Q: What chemical problem does this site on bacterial L-rhamnose mutarotase pose for a nanobody?

A: It mixes greasy side chains, charges and exposed backbone, so a binder must cover nonpolar surface without stranding polar groups. All structures and outcomes here are computed by a prediction model, not measured.

Q: The target sequence is: MAESIRKAFVLKLKPDALEQYIHWHDNIWPELQQEIARQGIAEITLFQLDDMVFLHSRVTDAAAWTRLWNSDVHHRWGELMNPLMHYRDDGVVDSRELREIWHFTPAAAS

The starting nanobody is: QVQLVESGGGLVQAGGSLRLSCAASESILSSYGAGWFRQAPGPEREFVATILSSNGRTYYRNSVKGRFTISRDNAKNTVYLQMNNMKPEDTAVYYCAAITYIAGEPFGWRIYWGQGTQVTVSS

Co-folded model of the target and the binder:
Amino acid sequence: MAESIRKAFVLKLKPDALEQYIHWHDNIWPELQQEIARQGIAEITLFQLDDMVFLHSRVTDAAAWTRLWNSDVHHRWGELMNPLMHYRDDGVVDSRELREIWHFTPAAAS
Amino acid sequence: QVQLVESGGGLVQAGGSLRLSCAASESILSSYGAGWFRQAPGPEREFVATILSSNGRTYYRNSVKGRFTISRDNAKNTVYLQMNNMKPEDTAVYYCAAITYIAGEPFGWRIYWGQGTQVTVSS
Repeated sequence: MAESIRKAFVLKLKPDALEQYIHWHDNIWPELQQEIARQGIAEITLFQLDDMVFLHSRVTDAAAWTRLWNSDVHHRWGELMNPLMHYRDDGVVDSRELREIWHFTPAAAS
Repeated sequence: QVQLVESGGGLVQAGGSLRLSCAASESILSSYGAGWFRQAPGPEREFVATILSSNGRTYYRNSVKGRFTISRDNAKNTVYLQMNNMKPEDTAVYYCAAITYIAGEPFGWRIYWGQGTQVTVSS
């Protein structure tokens, strides 16, 4: 199996934005799915607690997310996402990259 | 320098209509996502409506869907919010917003706000 890198983020949503956020992901565009794969993002899982969404992903290299965010299709997707977000006082989206501090994979039993 | 200026607020009776306008100082509303937010007494501005720069599709908060219509006039660099069948709970300061992308931040969205215009709906 190929080794992969993990990247994780936390995003804060505005009050009452979660239902719409889930709806858009349940109806994700095929073009965006293709771009996610093309940029080397092999797996994305979203977890929610209160107003926070925690994103965990497996990626082929450390720049995969930066390439996706700069893509044309992700800019268009962002127009659906950006009104759902909480923004800091400086106007920048209230999001942060999470630092991986531990990872463990048990050996497979034979 | 991006400046957004709202107008068209005021007092209206329940069931009435108002049209808000948002003029931008630069030609940014056609290149950025544009939207309307509002703030009643309480901690945060809530989303009302957005119009996509890419394809002109519109999206609305559920409580205003069917009553409010967002539109854009690119020649005038202006975004509108037509508010019909207004209710007392629509009372708020309404803010125009433009949202852009900034490279180098996770997800990279950045919002710019207008100064706001008061809308009051009397019973």

Numbering is sequential along each chain. Edited residues are the binder's, and those they touch are the target's. The reference is the best design so far, initially this one.

Characterise the effect of L52I, S53P and F107M. L52 rests on E79 and L80, S53 hydrogen-bonds to E79, and F107 lies against F9, L11 and W69.

A: Predicted binding suffers greatly, and no reliable pose emerges. Proline cannot donate a hydrogen bond and methionine has no ring, so either might contribute.

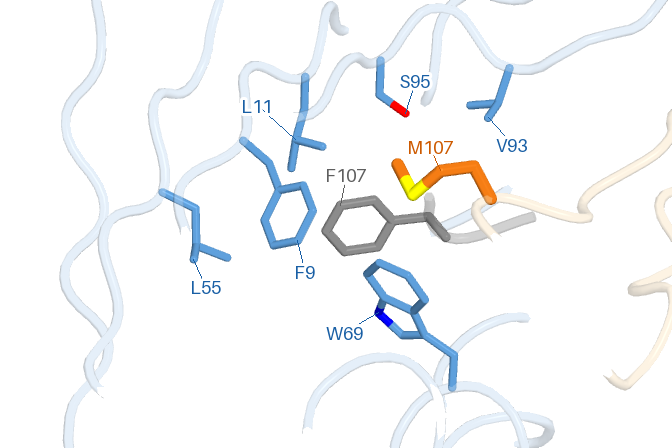
F107M near target F9, L11 and W69, with the old side chain gray, the new orange and target residues blue. Each close-up shows one of several predicted models, with close polar atoms joined by dashes; the text counts only contacts that most of the models share.

Q: Is the binder improved by S54Y, P106Y and I111L? S54 touches R76 and bonds to E79. P106 meets F9, W69 and S95, while I111 covers Y87 and pairs backbones with G91.

A: It appears not; modelled binding worsens sharply, with no trustworthy pose. Two bulky tyrosines may crowd the interface.

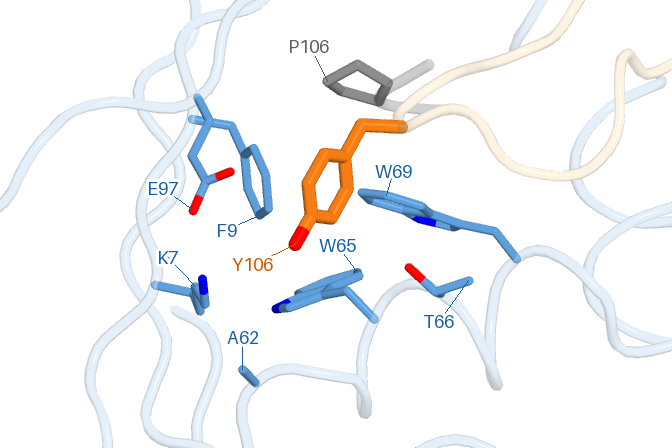
P106Y near target F9, W65 and W69.

Q: Imagine S54R with Y101W. S54 bonds to E79; Y101 touches W69 and H75 and hydrogen-bonds to N70. How would affinity compare?

A: Predicted affinity is lower than the reference's. R54 finds a salt bridge with D72, but the bonds from these positions to E79 and N70 vanish, probably outweighing it.

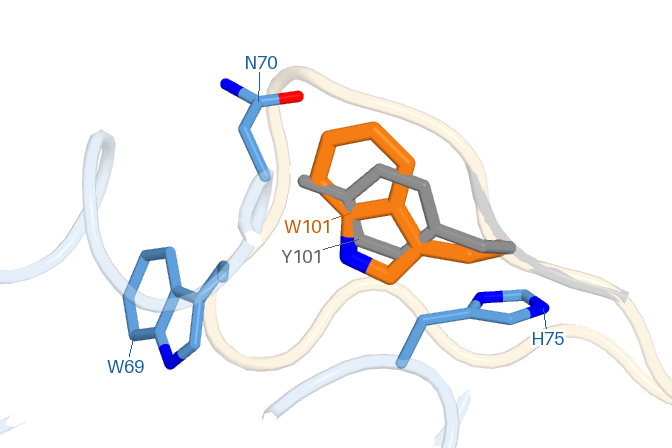
Y101W beside target W69, N70 and H75.

Q: Is W109V with R110T a gain or a loss? W109 nestles among G78, M81, N82, M85, Y87 and V93, pairing backbones with V93. R110 touches G91 and bonds to D90's backbone.

A: A heavy predicted loss, without a dependable pose. Valine presumably leaves much of the tryptophan's pocket empty.

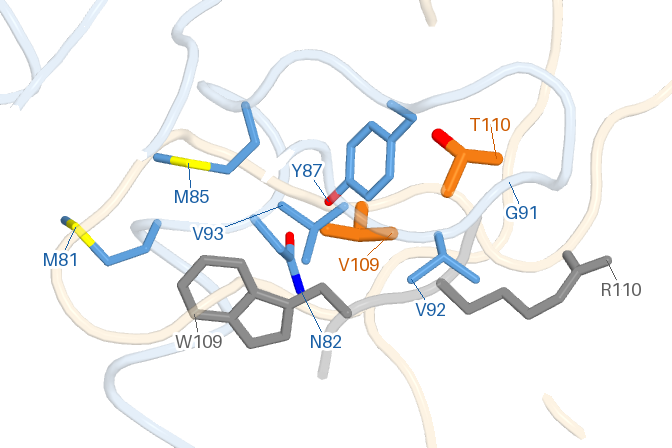
W109V and R110T overlaid on the earlier pose, near target M81, Y87 and V93.

Q: How does S53E with R110Q fare? S53 bonds to E79, and R110 to D90's backbone.

A: It fares better in the prediction and becomes the reference. Q110 bonds to the backbones of both D90 and G91 and also touches V92. E53 keeps a backbone bond to E79 but brings like charges together, so glutamine is the likelier benefit, though it is not isolated.

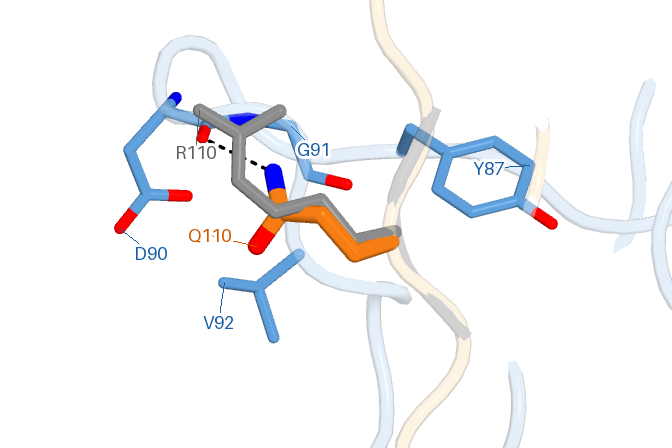
R110Q beside target D90, G91 and V92.

Q: Characterise A103T with F107I. A103 has no lasting contact; F107 sits against F9, L11 and W69.

A: The prediction is strongly unfavourable, with no settled pose. Branched isoleucine may fit poorly where a flat ring lay.

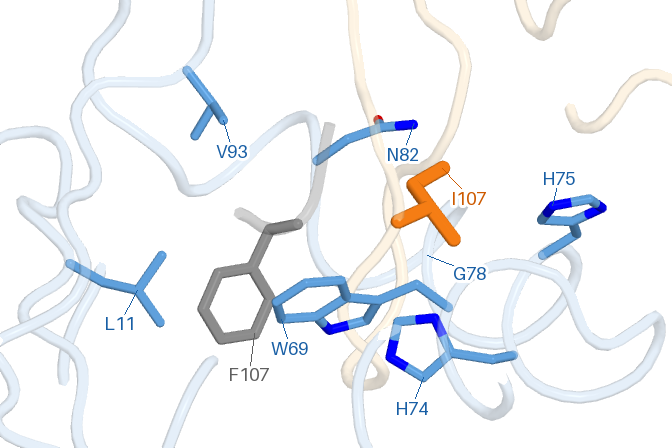
F107I overlaid on the earlier pose, near target L11, W69 and V93.

Q: Do P106R and G108K improve the binder? P106 touches F9 and W69 and bonds through its backbone to S95; G108 grazes V93.

A: Apparently not; computed binding worsens. R106 meets W69 and N70, abandoning F9 and S95, while K108 still only grazes V93. Binder Y101 loses its N70 bond, suggesting the loop shifts without proline's rigidity.

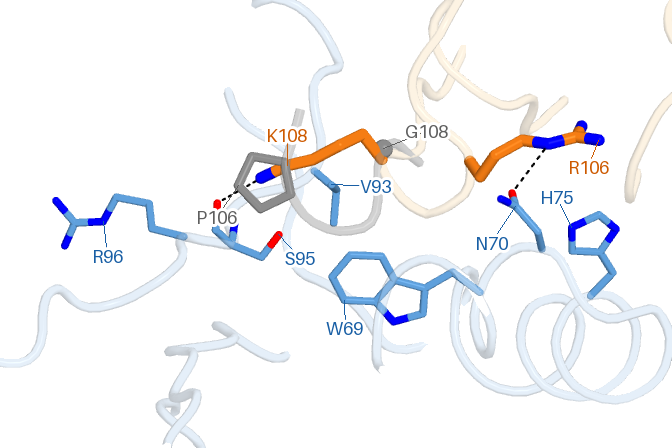
P106R and G108K near target W69, N70 and V93, with the old binder overlaid on the new pose.

Q: Suppose L52H, I99V and I111F are made together. L52 touches E79 and L80, I99 touches N82, and I111 meets Y87 and G91. What happens to affinity?

A: It is predicted to be far lower, and the pose is uncertain. A ring at 111 may be too bulky, but the cause is unresolved.

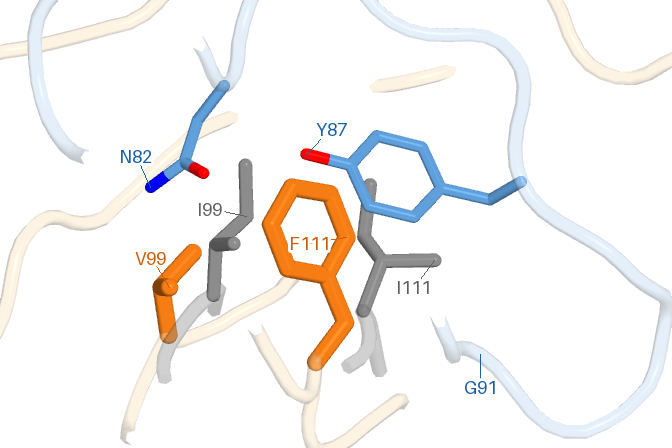
I111F and I99V near target N82, Y87 and G91.

Q: Is S54A with Y101R a gain or a loss? S54 meets R76 and bonds to E79; Y101 touches W69, N70 and H75, bonding to N70.

A: Seemingly a loss, as modelled. A54 hardly reaches its neighbours. R101 bonds to W69's backbone and keeps H75 but loses N70. Removing both hydroxyls probably costs useful bonds.

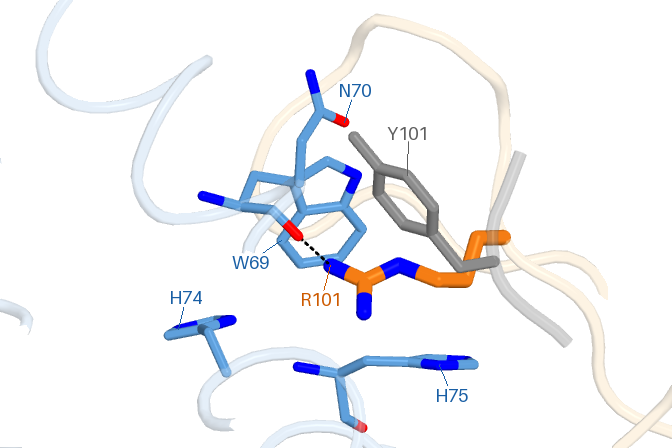
Y101R beside target W69, N70 and H75.

Q: How does W109M with I111F compare? W109 fills the pocket around M81 and Y87, and I111 meets Y87 and G91.

A: It is predicted to fare much worse, with no convincing pose. Both residues are still hydrophobic, which suggests that shape matters here.

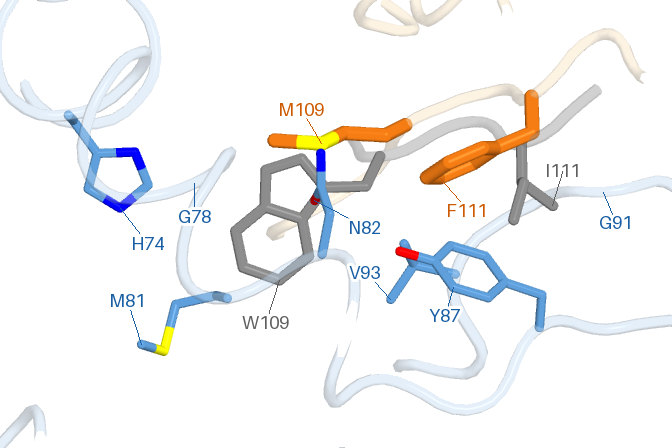
W109M and I111F near target M81, Y87 and G91.

Q: Characterise G33N with L52G. G33 has no persistent contact, while L52 leans on E79 and L80.

A: Favourable: predicted binding improves, and both edits enter the reference. N33 hydrogen-bonds to N82 and to E79's backbone. G52 only brushes E79, binder T50 gains P83, and binder S54 loses R76 and E79. Removing leucine may make room for asparagine's amide.

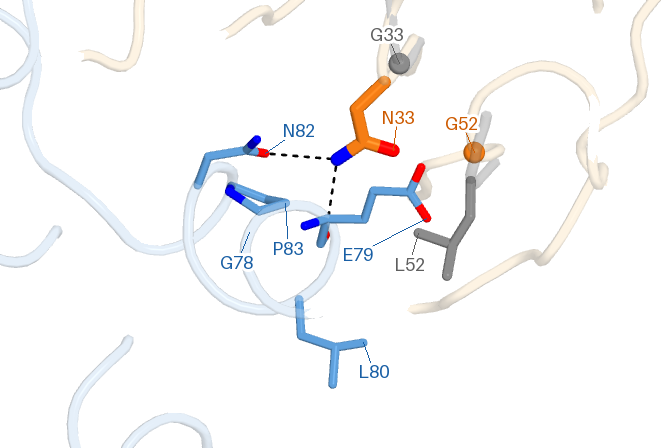
G33N and L52G near target E79, L80 and N82.

Q: Is the binder improved by N33G with F107M? N33 bonds to E79 and N82; F107 touches F9, L11 and W69.

A: It appears not; predicted binding drops steeply. G33 holds nothing, and M107 keeps only L11. Lost hydrogen bonds and lost aromatic packing probably both count.

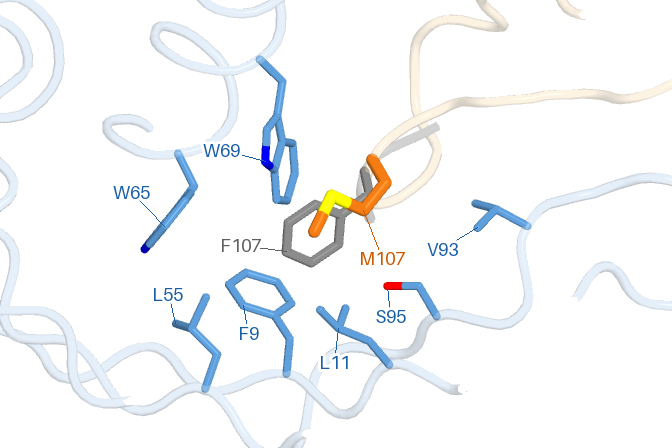
F107M near target F9, L11 and W69.

Q: Imagine T50V with P106N. T50 touches P83; P106 touches F9 and bonds to S95. How would affinity compare?

A: Far lower than the reference in the prediction, with no credible pose. Asparagine may loosen the loop, though valine's share is unknown.

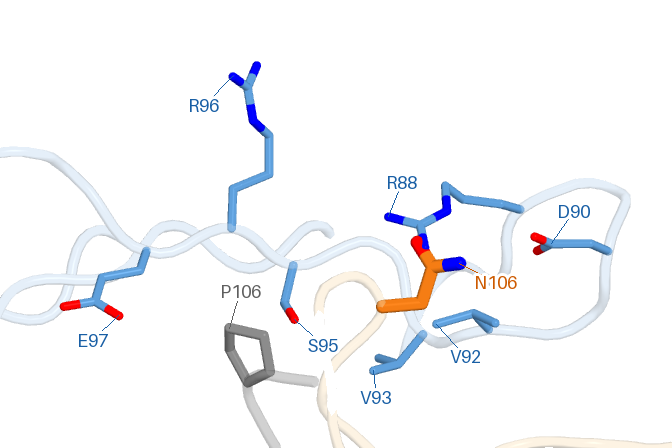
P106N overlaid on the earlier pose, near target S95, R96 and E97.

Q: Is Q110R with I111R a gain or a loss? Q110 bonds to the D90 and G91 backbones; I111 covers Y87 and pairs with G91.

A: A large computed loss. R110 makes neither bond, although R111 keeps Y87 and the backbone pairing. Binder N33 also loses its E79 bond. Two long, charged side chains may unsettle the fit.

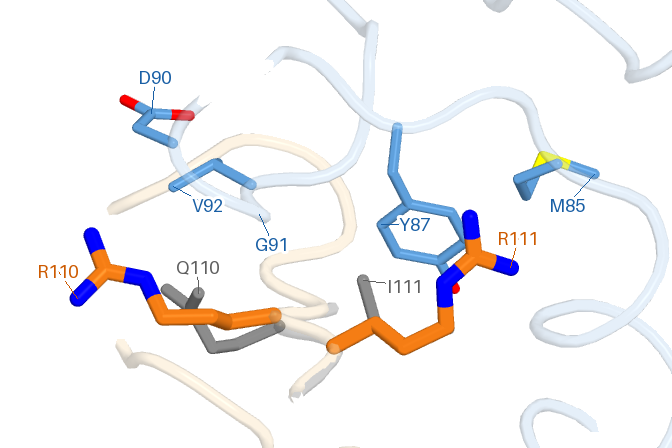
Q110R and I111R near target Y87, D90 and G91.

Q: How does I99L with Q110L fare? I99 touches N82, and Q110 bonds to D90 and G91.

A: It is predicted to fare worse. L99 adds Y87, and L110 still touches G91 and V92 but forms no hydrogen bonds to them or D90. The extra packing apparently cannot replace the amide.

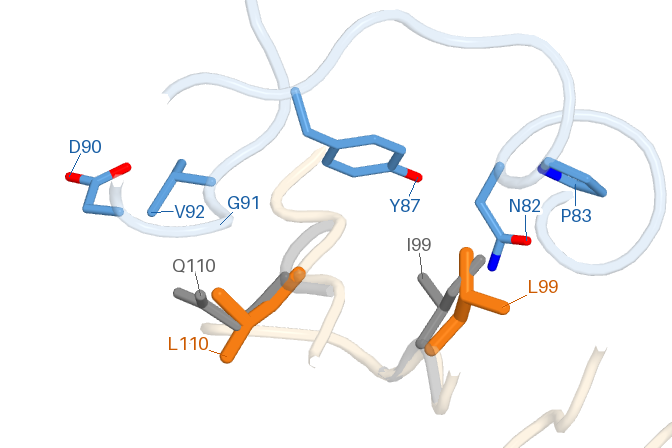
Q110L and I99L near target N82, Y87, D90 and G91.

Q: Characterise P106T with I111Y. P106 meets F9 and S95; I111 meets Y87 and G91.

A: Modelled binding suffers badly, and no pose is secure. Extra flexibility at 106 or bulk at 111 could be responsible.

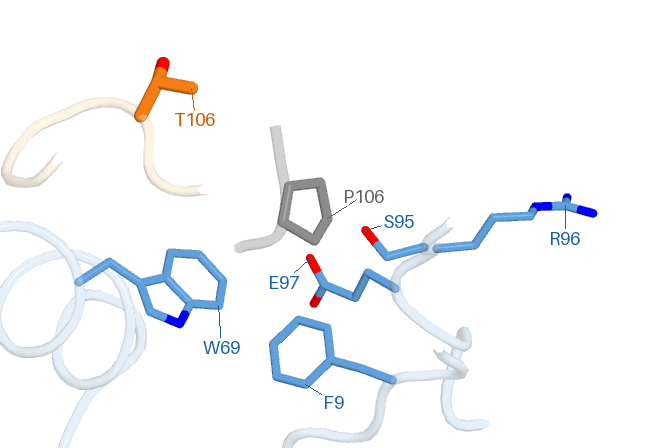
P106T overlaid on the earlier pose, near target F9, W69 and S95.

Q: Do A34M, E53S and Y59L improve the binder? A34 has no regular contact, E53 bonds through its backbone to the like-charged E79, and Y59 rests on W24 and L80.

A: It appears so; predicted binding improves, and all three join the reference. S53 regains its side-chain bond to E79, plausibly also relieving repulsion. L59 keeps W24 and L80, and M34 has no stable contact, so the contacts reveal no benefit from those two.

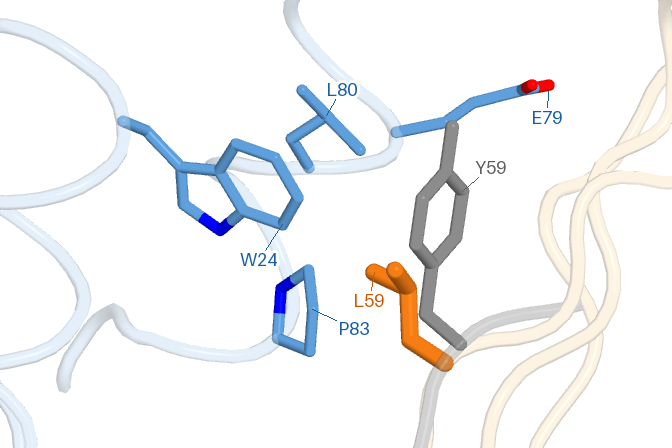
Y59L near target W24 and L80.

Q: Picture S53N with W109S. S53 bonds to E79, and W109 occupies the pocket around M81 and Y87. How would affinity compare?

A: Predicted affinity is lower. N53 scarcely reaches E79. S109 keeps the V93 pairing and bonds to N82 and Y87, but gives up G78, M81 and M85. Those new bonds may explain why the drop is milder than in the valine and methionine variants, though the accompanying edits differ.

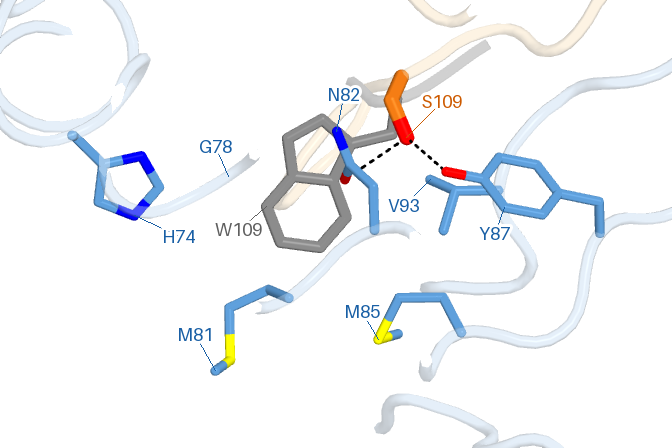
W109S near target M81, N82 and Y87.

Q: Are S53Y, S54W and Q110G a gain or a loss? S53 bonds to E79, S54 touches R76, and Q110 bonds to D90 and G91.

A: Seemingly a loss, by prediction. Y53 skims H75 and R76, W54 still touches R76, and G110 hardly meets G91 or V92. The missing hydrogen bonds at 53 and 110 are a likely cause.

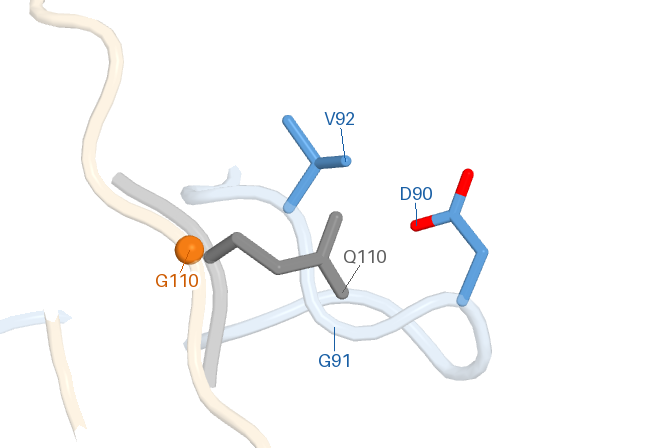
Q110G beside target D90, G91 and V92.

Q: Which design is best overall?

A: The one carrying G33N, A34M, L52G, Y59L and R110Q, with serine restored at 53. It is predicted to bind far better than the start, with a confidently modelled interface.

Its sequence is: QVQLVESGGGLVQAGGSLRLSCAASESILSSYNMGWFRQAPGPEREFVATIGSSNGRTLYRNSVKGRFTISRDNAKNTVYLQMNNMKPEDTAVYYCAAITYIAGEPFGWQIYWGQGTQVTVSS

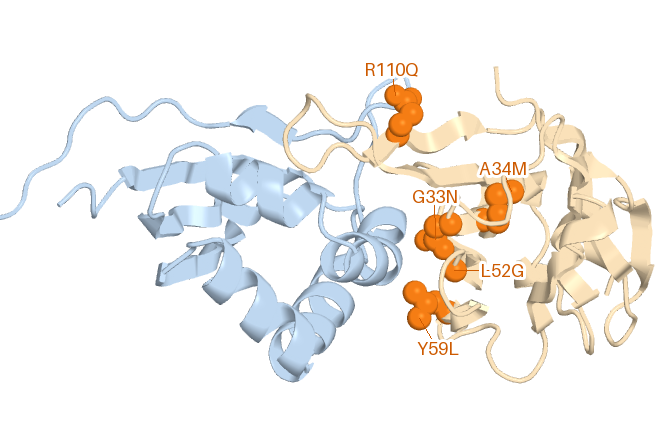
The final complex, with the target pale blue, the binder pale orange and side chains that differ from the start as orange spheres.

Q: What does this target want from a binder?

A: The predictions favor a closely fitted CDR3 loop: rigid P106 by target F9 and S95, aromatic F107 against F9, L11 and W69, large W109 in the pocket around M81, and aliphatic I111 on Y87. Binder 109 and 111 also pair backbones with target V93 and G91.

Around that core they favor neutral hydrogen bonders: N33 for target E79 and N82, perhaps given room by G52, then S53 for E79, Y101 for N70, and Q110 for the D90 and G91 backbones. At the edge, binder L59 covers target W24 and L80, while binder E44 and R61 form salt bridges with target K14 and D16.

They argue against replacing the rings at 101, 106, 107 and 109, adding bulk at 111, losing the amides at 33 and 110, and probably placing an acid beside target E79. Every variant combines edits, so each single-position preference remains an inference.